# Antibody variants against an isoleucine–tRNA ligase

An arginine on one of the target's helices sat at the centre of the site, surrounded by aspartates from the starting antibody. The target was an isoleucine–tRNA ligase from a marine sediment metagenome, possibly a single domain of it, and the binder was an antibody Fv. All structures and changes in binding were computed, and none was measured.

Target sequence: MPGYVVSSEGNYAVAVPTEISPELASEGMAREIVHRLQIMRRSAGFDIADYIVTYYQGEAYVRQVMEEFADYIKQETLSKELVEGVPEEDVFTESHKLGGYDILLGVRKGAVY

Starting design: VH: EVKLVESEGGLVQPGSSMKFSCTASGFTFSDYDMAWVRQVPGKGLEWVANINVNGSKKDYLDSLKSRFIISRDNAKNILYLQMSSLKSEDTATYYCARDEYRYPMDYWGQGTTLTVSS VL: DIVMTQSQKFMSTSVGDRVSVTCKASQNIKNFLAWYQQKPGQSPKALIYSASRRQSGVPDRFTGSGSGTDFTLTINNVQSEDLAYFCQQLGSTMYTFGGGTKLEIK

Predicted complex (target, then binder):
Amino acid sequence: MPGYVVSSEGNYAVAVPTEISPELASEGMAREIVHRLQIMRRSAGFDIADYIVTYYQGEAYVRQVMEEFADYIKQETLSKELVEGVPEEDVFTESHKLGGYDILLGVRKGAVY
Amino acid sequence: EVKLVESEGGLVQPGSSMKFSCTASGFTFSDYDMAWVRQVPGKGLEWVANINVNGSKKDYLDSLKSRFIISRDNAKNILYLQMSSLKSEDTATYYCARDEYRYPMDYWGQGTTLTVSS
Amino acid sequence: DIVMTQSQKFMSTSVGDRVSVTCKASQNIKNFLAWYQQKPGQSPKALIYSASRRQSGVPDRFTGSGSGTDFTLTINNVQSEDLAYFCQQLGSTMYTFGGGTKLEIK
């Protein structure tokens, strides 16, 4: 659930530092990314149970979160894969600022035979 | 604090129309899908409709889609439910809720009661 | 339409007990299930998402389990409040709720 009652606060996970908070902040960022991807699936008109391919491009912290929480993000968004990079023009994309970090996200239907 | 406040309910006759509004504060309204859910007194919850962040996608309970219209005004942070051709079975408490597409609705209003009676 | 069935509408229990509330879906909804708690006169509050994950601030005594069509909310150490519990499927665009289970606490 991106049902944290707090605003997305990931912008200090890198800057604060240090030990006690970073894991909690990065879990929060992963949940916020999942939240945005779910909204994008609906906006792109996908069926609620469609499998997708998710694209992302962002700063090093964003990349780290996507890698660390890859299994969680894939499971929650029904992503068959997470692909770093700017996708082809026919992929539904949105730019977001999450916790002070810029991220480009994209979603397309995955092939399911 | 996230806050959702539904407009005042009422008593109306069958066949009437009514429009509820829900004013949102404490979050960026245009970043969230929204929903209406209703509850008949003493009974369970019934999902009514959802609307995505910009209003381009709307989904309705099949039995209601010919009579109910969900809409939103992102400039004013208001969610709407337009109800027409009201029937006695539409009597319920109506909740405005923040919709999380495949996730539970995490914030709900206090509810507003519609009574449809002769 | 996906029908959600909570076969027990009422359950009697006692403070401190362990109780299991069940919910069955008419078709496979994977883990796209939520549980809500509702107190009399109040709006629902989300407890569990994705069948087994707790919402922020929800105590560990609430545990969700199951997948596919059969789901369980386990409540350990039942408290002294009369509460209702509802499941909700989120596996289709028609978000349907179960009929609810009310706990009667002694």
């Amino acid at each position: 659930m991106p049902g944290y009652v707090v605003s997305s606060e990931g912008n200090y996970a890198v800057a604060v530092p240090t030990e006690i908070s970073p894991e909690l902040a990065s879990e929060g960022m992963a949940r916020e990314i999942v939240h945005r991807l779910q909204i994008m699936r609906r906006s792109a008109g996908f069926d609620i149970a469609d499998y997708i391919v998710t694209y992302y491009q962002g700063e090093a912290y964003v990349r780290q979160v996507m890698e660390e929480f890859a299994d969680y993000i894939k499971q929650e968004t029904l992503s068959k894969e997470l692909v770093e990079g700017v996708p082809e023009e026919d992929v539904f994309t949105e730019s977001h600022k999450l916790g002070g970090y810029d991220i480009l996200l994209g979603v397309r239907k995955g092939a399911v035979y | 604090e996230v806050k959702l406040v539904e407009s005042e309910g009422g008593l109306v006759q069958p066949g009437s129309s009514m429009k509820f509004s829900c004013t949102a504060s404490g979050f960026t309204f245009s970043d969230y899908d929204m929903a209406w859910v209703r509850q008949v007194p003493g009974k369970g919850l019934e999902w009514v409709a959802n609307i995505n962040v910009n209003g381009s996608k709307k989904d309705y309970l099949d039995s209601l889609k010919s009579r109910f219209i969900i809409s939103r005004d992102n400039a004013k942070n208001i969610l709407y439910l337009q109800m027409s051709s009201l029937k006695s079975e539409d009597t319920a408490t109506y909740y405005c809720a923040r919709d999380e597409y495949r996730y539970p609705m995490d914030y709900w209003g206090q509810g507003t009661t519609l009574t449809v009676s002769s | 339409d996906i029908v959600m069935t909570q076969s027990q509408k009422f359950m009697s229990t006692s403070v401190g007990d362990r109780v299991s509330v069940t919910c069955k879906a008419s078709q496979n909804i994977k883990n796209f299930l939520a549980w809500y708690q509702q107190k009399p006169g109040q709006s629902p509050k989300a407890l569990i998402y994705s069948a087994s994950r707790r919402q922020s601030g929800v105590p560990d005594r609430f545990t969700g389990s199951g997948s596919g069509t059969d789901f369980t909310l386990t409540i350990n150490n039942v408290q002294s409040e009369d509460l209702a519990y509802f499941c909700q499927q989120l596996g289709s665009t028609m978000y349907t709720f179960g009929g609810g289970t009310k706990l009667e606490i002694k």

Numbering is sequential along each chain and follows no antibody scheme. Binder residues are marked heavy-chain or light-chain, and unmarked residues belong to the target. The site comprised the helix carrying that arginine, R42, the loop from F46 to A49, and a patch around E76 and L78. Each variant was made from the baseline, meaning the best design so far, and compared with it.

## 1. Light-chain N31T and L90A

Light-chain N31 in CDR-L1 had no steady target contact, and light-chain L90 in CDR-L3 only grazed I48. With both replaced, the variant was about as likely to bind, by the model, and the baseline stayed. The threonine also found no partner and the alanine still grazed I48, suggesting that neither original side chain contributed much.

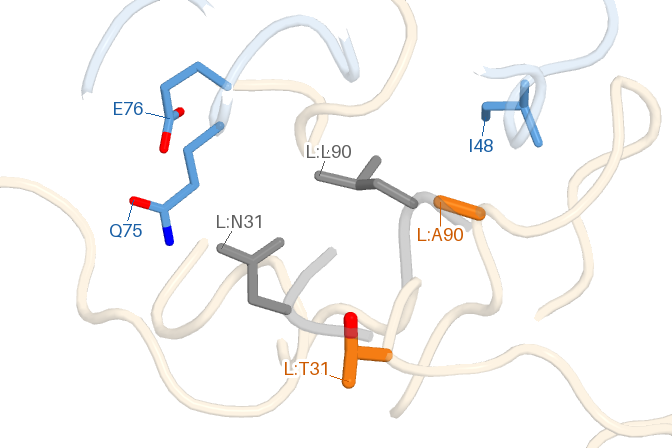
Light-chain N31T and L90A with target I48, Q75 and E76; old side chains are gray, new ones orange and target residues blue. Throughout, dashed lines are the polar contacts of just the one model drawn; the text counts only contacts that most of the models share.

## 2. Light-chain F32H

Light-chain F32 in CDR-L1 rested against L78. The histidine variant was expected to be a weaker binder and was dropped. It could not be placed reliably on the target, but a smaller, more polar ring was probably a poorer partner for leucine.

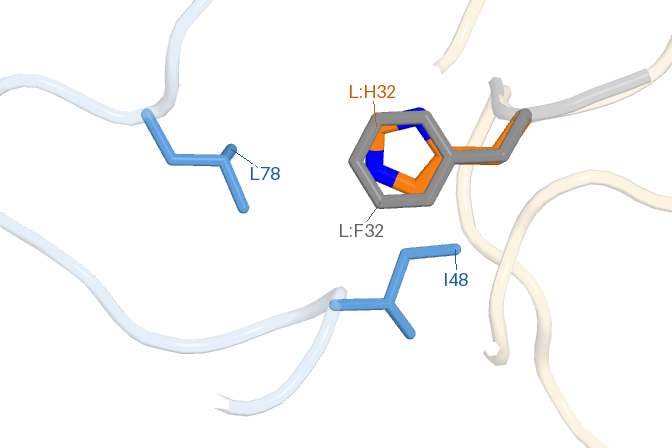
Light-chain F32H, overlaid on the baseline pose, with target I48 and L78.

## 3. Heavy-chain Y32G and N52D

Heavy-chain Y32 in CDR-H1 lay against H35, while heavy-chain N52 in CDR-H2 touched R42 and hydrogen-bonded to S43. The double replacement was inferior by the score and was not kept. Its position on the target was uncertain. Losing the ring beside H35 or the amide beside S43 could have been responsible, and the two were not separated.

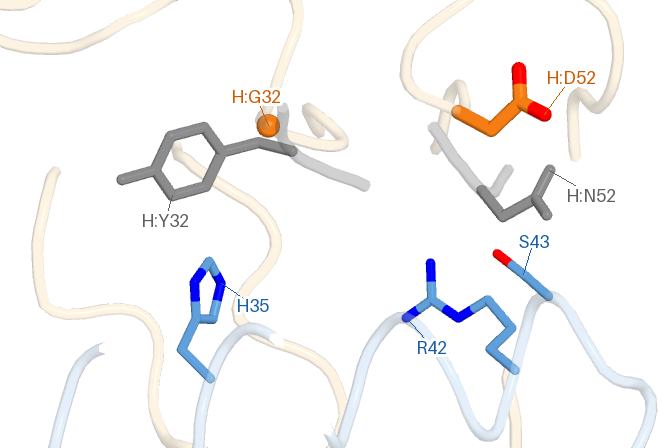
Heavy-chain Y32G and N52D with target H35, R42 and S43.

## 4. Heavy-chain D99T and Y107F

In CDR-H3, heavy-chain D99 formed a salt bridge with R42, and heavy-chain Y107 had no lasting target contact. This variant was more likely to bind, by the model, and became the baseline.

Neither new residue engaged the target steadily, but contacts changed elsewhere in the loop. Heavy-chain E100 settled against H35, heavy-chain Y101 traded contact with Q38 for a hydrogen bond to the I48 backbone, and heavy-chain Y103 gained a hydrogen bond to Q38. The loop may have seated better, though neither replacement could be credited alone.

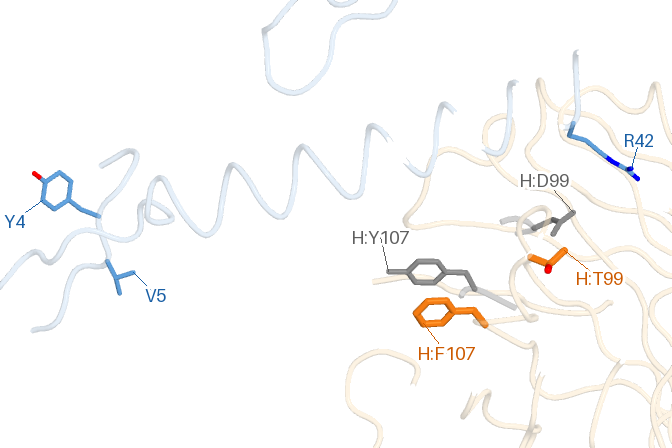
Heavy-chain D99T and Y107F with target Y4, V5 and R42.

## 5. Heavy-chain E100L and Y101K

Heavy-chain E100 touched and hydrogen-bonded to H35. Its CDR-H3 neighbour, heavy-chain Y101, lay against R42 and I48 and hydrogen-bonded to the backbone of F46 and I48. The variant was far inferior by the score and was discarded. No dependable pose emerged. Leucine's side chain cannot hydrogen-bond, and lysine would have put positive charge near R42, so either could have hurt.

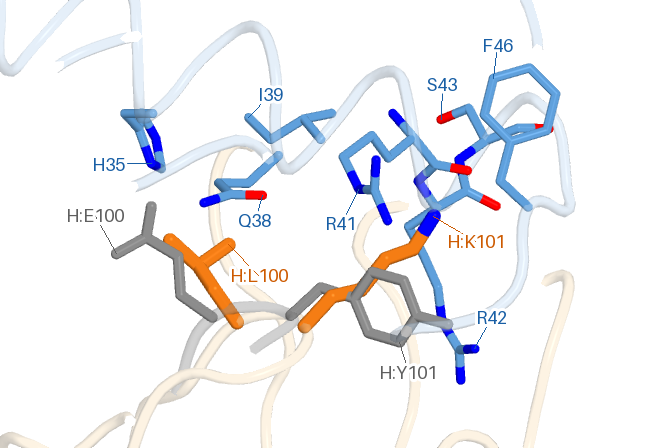
Heavy-chain E100L and Y101K, overlaid on the baseline pose, with target H35, Q38, I39, R41, R42, S43 and F46.

## 6. Heavy-chain D59Y

Heavy-chain D59 in CDR-H2 made another salt bridge with R42. With tyrosine there, the design was expected to be a stronger binder, and it became the baseline. The tyrosine both lay against R42 and hydrogen-bonded to it, and light-chain Y95 gained a hydrogen bond to the same arginine. With heavy-chain D33 still supplying a countercharge, covering R42 was apparently worth more than an extra acid.

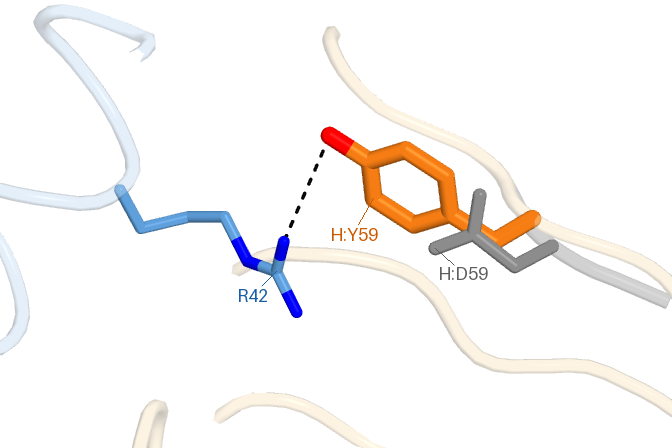
Heavy-chain D59Y with target R42.

## 7. Light-chain S92Y

In the baseline, light-chain S92 in CDR-L3 hydrogen-bonded to D47, to the I48 backbone and, through its own backbone, to R42. The replacement left the design far less likely to bind, by the model, and was dropped. Tyrosine touched I48 but made none of those bonds. Heavy-chain Y59 also lost R42 and heavy-chain V53 lost I39, suggesting that the bulky ring disturbed the wider fit.

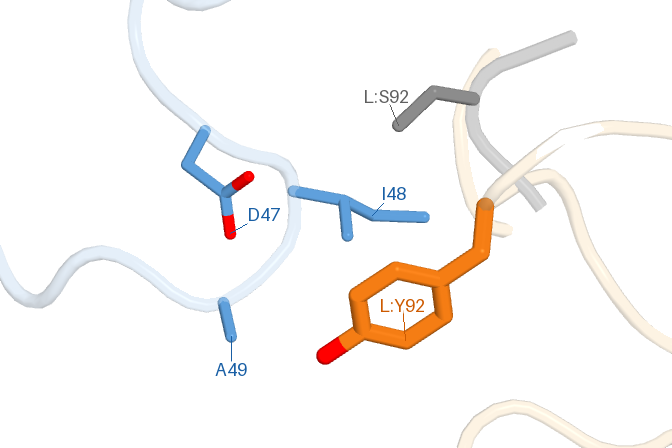
Light-chain S92Y, with the baseline overlaid on the new pose, and target D47, I48 and A49.

## 8. Light-chain L90F

Light-chain L90, in marginal contact with I48, was changed this time to phenylalanine. The variant was expected to be a much weaker binder and was set aside. Its placement was unreliable. Since alanine had been tolerated in variant 1, the position probably lacked room for a rigid ring.

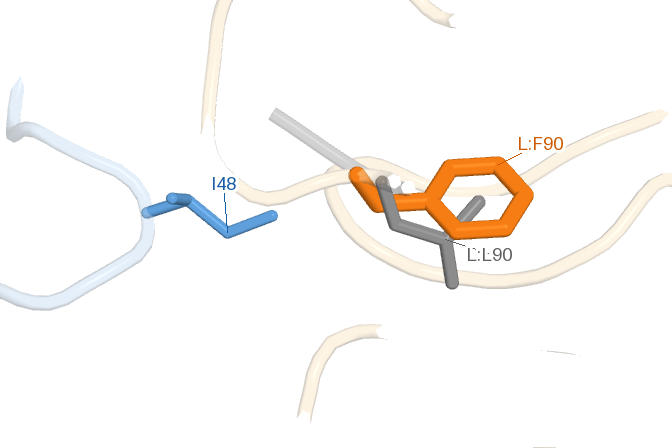
Light-chain L90F, overlaid on the baseline pose, with target I48.

## 9. Light-chain G91R

Light-chain G91 in CDR-L3 just brushed I48. The arginine variant was inferior by the score, leaving the baseline unchanged. The new side chain formed a salt bridge with D47 and touched A49, and the heavy chain gained contacts with H35 and Q38. However, heavy-chain Y59 let go of R42 and heavy-chain V53 of I39, losses that seemed to outweigh the new charge pair.

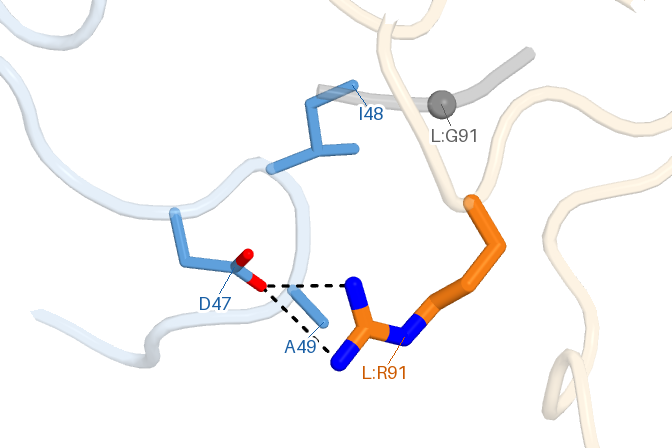
Light-chain G91R with target D47, I48 and A49.

## 10. Heavy-chain Y103F

Heavy-chain Y103 in CDR-H3 leaned on Q38 and hydrogen-bonded to Q38 and E76. Removing its hydroxyl made the design much less likely to bind, by the model, so tyrosine stayed. Phenylalanine fitted against V34 and Q38 but could form neither bond, which pointed to the hydroxyl as an important part of this contact.

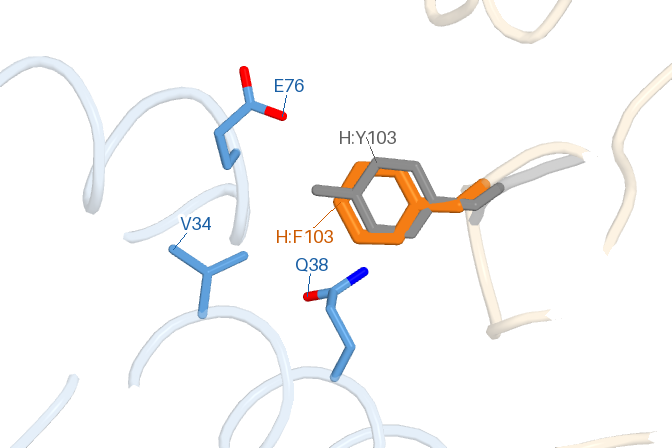
Heavy-chain Y103F with target V34, Q38 and E76.

## 11. Heavy-chain R102Y

Heavy-chain R102 in CDR-H3 touched R41, I48 and L78 and hydrogen-bonded to the backbone of I48 and E76, with its charge close to that of R41. The tyrosine variant was far superior by the score and became the baseline.

The new ring lay against Q38 and E76. Heavy-chain Y101 gained contact with D47, and heavy-chain Y103 exchanged its Q38 contacts for V34. Relief of repulsion from R41 was a likely reason for the gain, which came despite the lost hydrogen bonds.

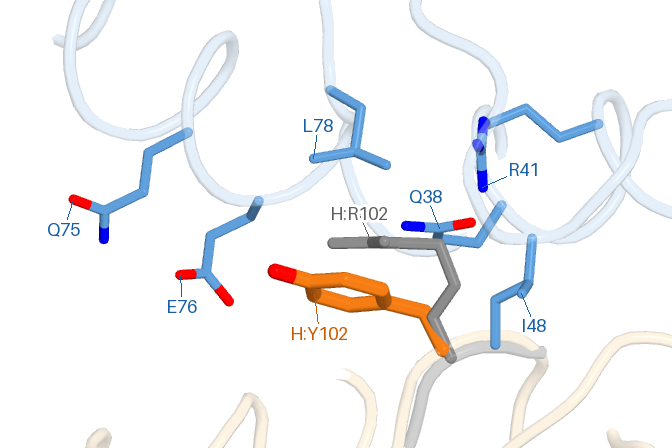
Heavy-chain R102Y with target Q38, R41, I48, Q75, E76 and L78.

## 12. Light-chain R53I

Light-chain R53 in CDR-L2 had begun in a salt bridge with E76 but by now rested against Q75. The isoleucine variant was expected to be a far weaker binder and was not kept. Isoleucine made no steady contact, heavy-chain Y103 lost V34, and light-chain K30 picked up A49. Arginine's reach and its charge near E76 may have mattered, though the contacts did not fully explain so large a drop.

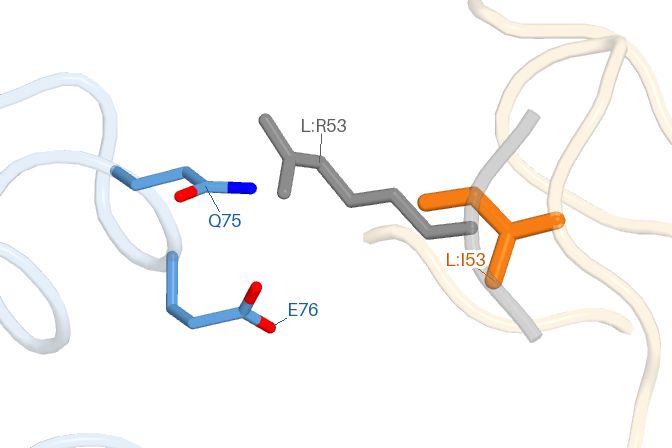
Light-chain R53I with target Q75 and E76.

## 13. Light-chain Y95I

Light-chain Y95 in CDR-L3 hydrogen-bonded to R42. By the score, the replacement was greatly inferior, and the baseline stood. No trustworthy pose was found, but isoleucine lacks both ring and hydroxyl and presumably left R42 less well held.

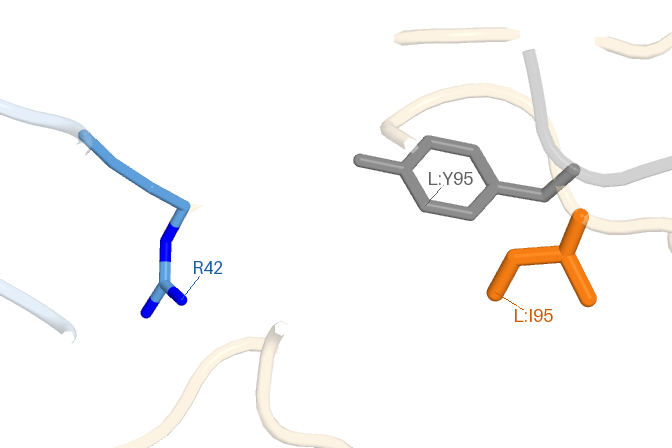
Light-chain Y95I with target R42.

## 14. Heavy-chain Y101R and light-chain Y49N

Heavy-chain Y101 now nestled among R41, R42, D47 and I48, still bonded to the backbone of F46 and I48. Light-chain Y49, a framework residue, touched and hydrogen-bonded to E76. The variant was far less likely to bind, by the model, and was discarded. Its contacts could not be read with confidence. Arginine may have been repelled by R41 and R42, or asparagine may have fallen short of E76.

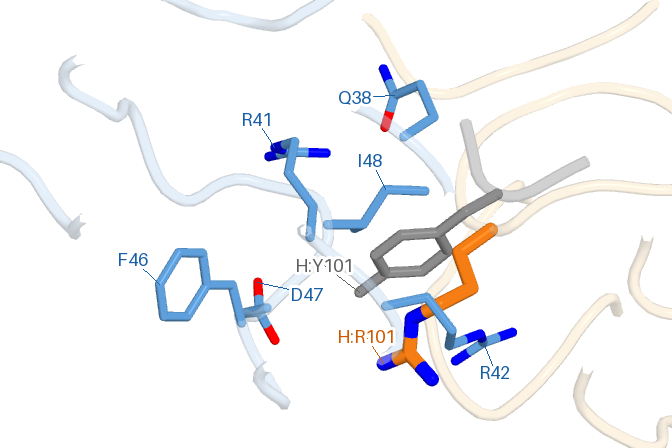
Heavy-chain Y101R, overlaid on the baseline pose, with target Q38, R41, R42, F46, D47 and I48.

## 15. Light-chain G91F

Light-chain G91 still only skimmed I48. Phenylalanine there was much inferior by the score, so glycine remained. The ring reached A49, but light-chain F32 lost I48, and hydrogen bonds disappeared between heavy-chain Y59 and R42 and between the heavy-chain D31 backbone and H35. As with arginine, a large side chain here appeared to shift the binder away from contacts elsewhere.

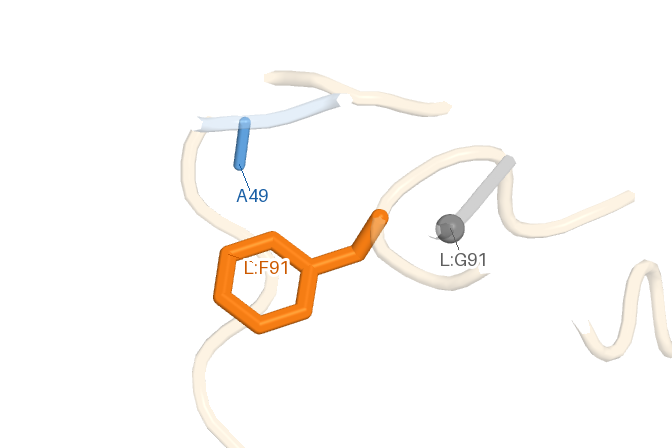
Light-chain G91F, with the baseline overlaid on the new pose, and target A49.

## 16. Heavy-chain Y101L

Heavy-chain Y101, which spanned R41, R42 and the loop from F46 to I48, was replaced on its own. The result was expected to be a much weaker binder and was dropped. It had no reliable pose. Because leucine added no charge, the loss suggested that this position needed tyrosine's ring, its hydroxyl or both.

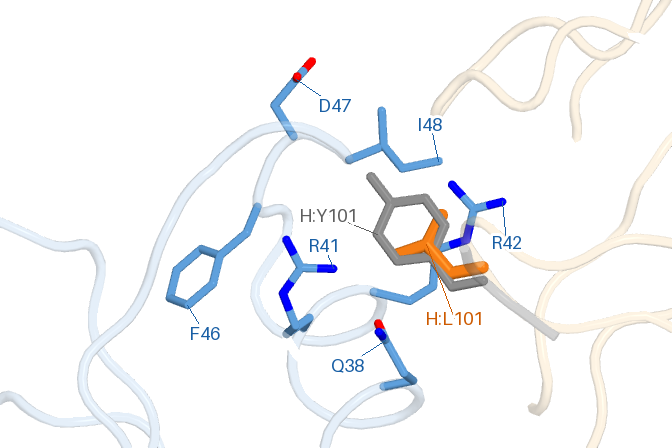
Heavy-chain Y101L, overlaid on the baseline pose, with target Q38, R41, R42, F46, D47 and I48.

## The final design

Variant 11 was the best overall and was expected to be a far stronger binder than the start. It carried heavy-chain D59Y, D99T, R102Y and Y107F, with the light chain unchanged.

Final design: VH: EVKLVESEGGLVQPGSSMKFSCTASGFTFSDYDMAWVRQVPGKGLEWVANINVNGSKKYYLDSLKSRFIISRDNAKNILYLQMSSLKSEDTATYYCARTEYYYPMDFWGQGTTLTVSS VL: DIVMTQSQKFMSTSVGDRVSVTCKASQNIKNFLAWYQQKPGQSPKALIYSASRRQSGVPDRFTGSGSGTDFTLTINNVQSEDLAYFCQQLGSTMYTFGGGTKLEIK

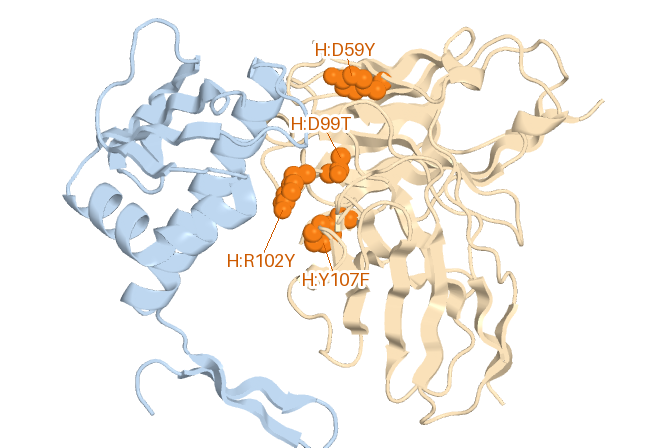
The final complex, with the target pale blue, the binder pale orange and side chains that differ from the start as orange spheres.

## What this target wants from a binder

The predictions favored an interface rich in tyrosine, centred on CDR-H3. Heavy-chain Y101 joined the R42 helix to the I48 loop, heavy-chain Y102 covered Q38 and E76, and heavy-chain Y103 offered its hydroxyl to E76. Around R42, the preferred arrangement combined the acid of heavy-chain D33 with hydrogen bonds from heavy-chain Y59 and light-chain Y95. Additional salt bridges to that arginine were dispensable.

On the flanks, the predictions favored a hydrophobic ring at light-chain F32, a long basic side chain at light-chain R53, and small residues at light-chain G91 and S92. Heavy-chain Y32, N52 and E100 and light-chain Y49 also made contacts, but were changed only in pairs, so their individual worth remained uncertain.

The changes to avoid, by the model, were placing positive charge beside R41 and R42, removing hydrogen-bonding tyrosines, and adding bulk at light-chain positions 90 to 92, even where it offered a new local contact.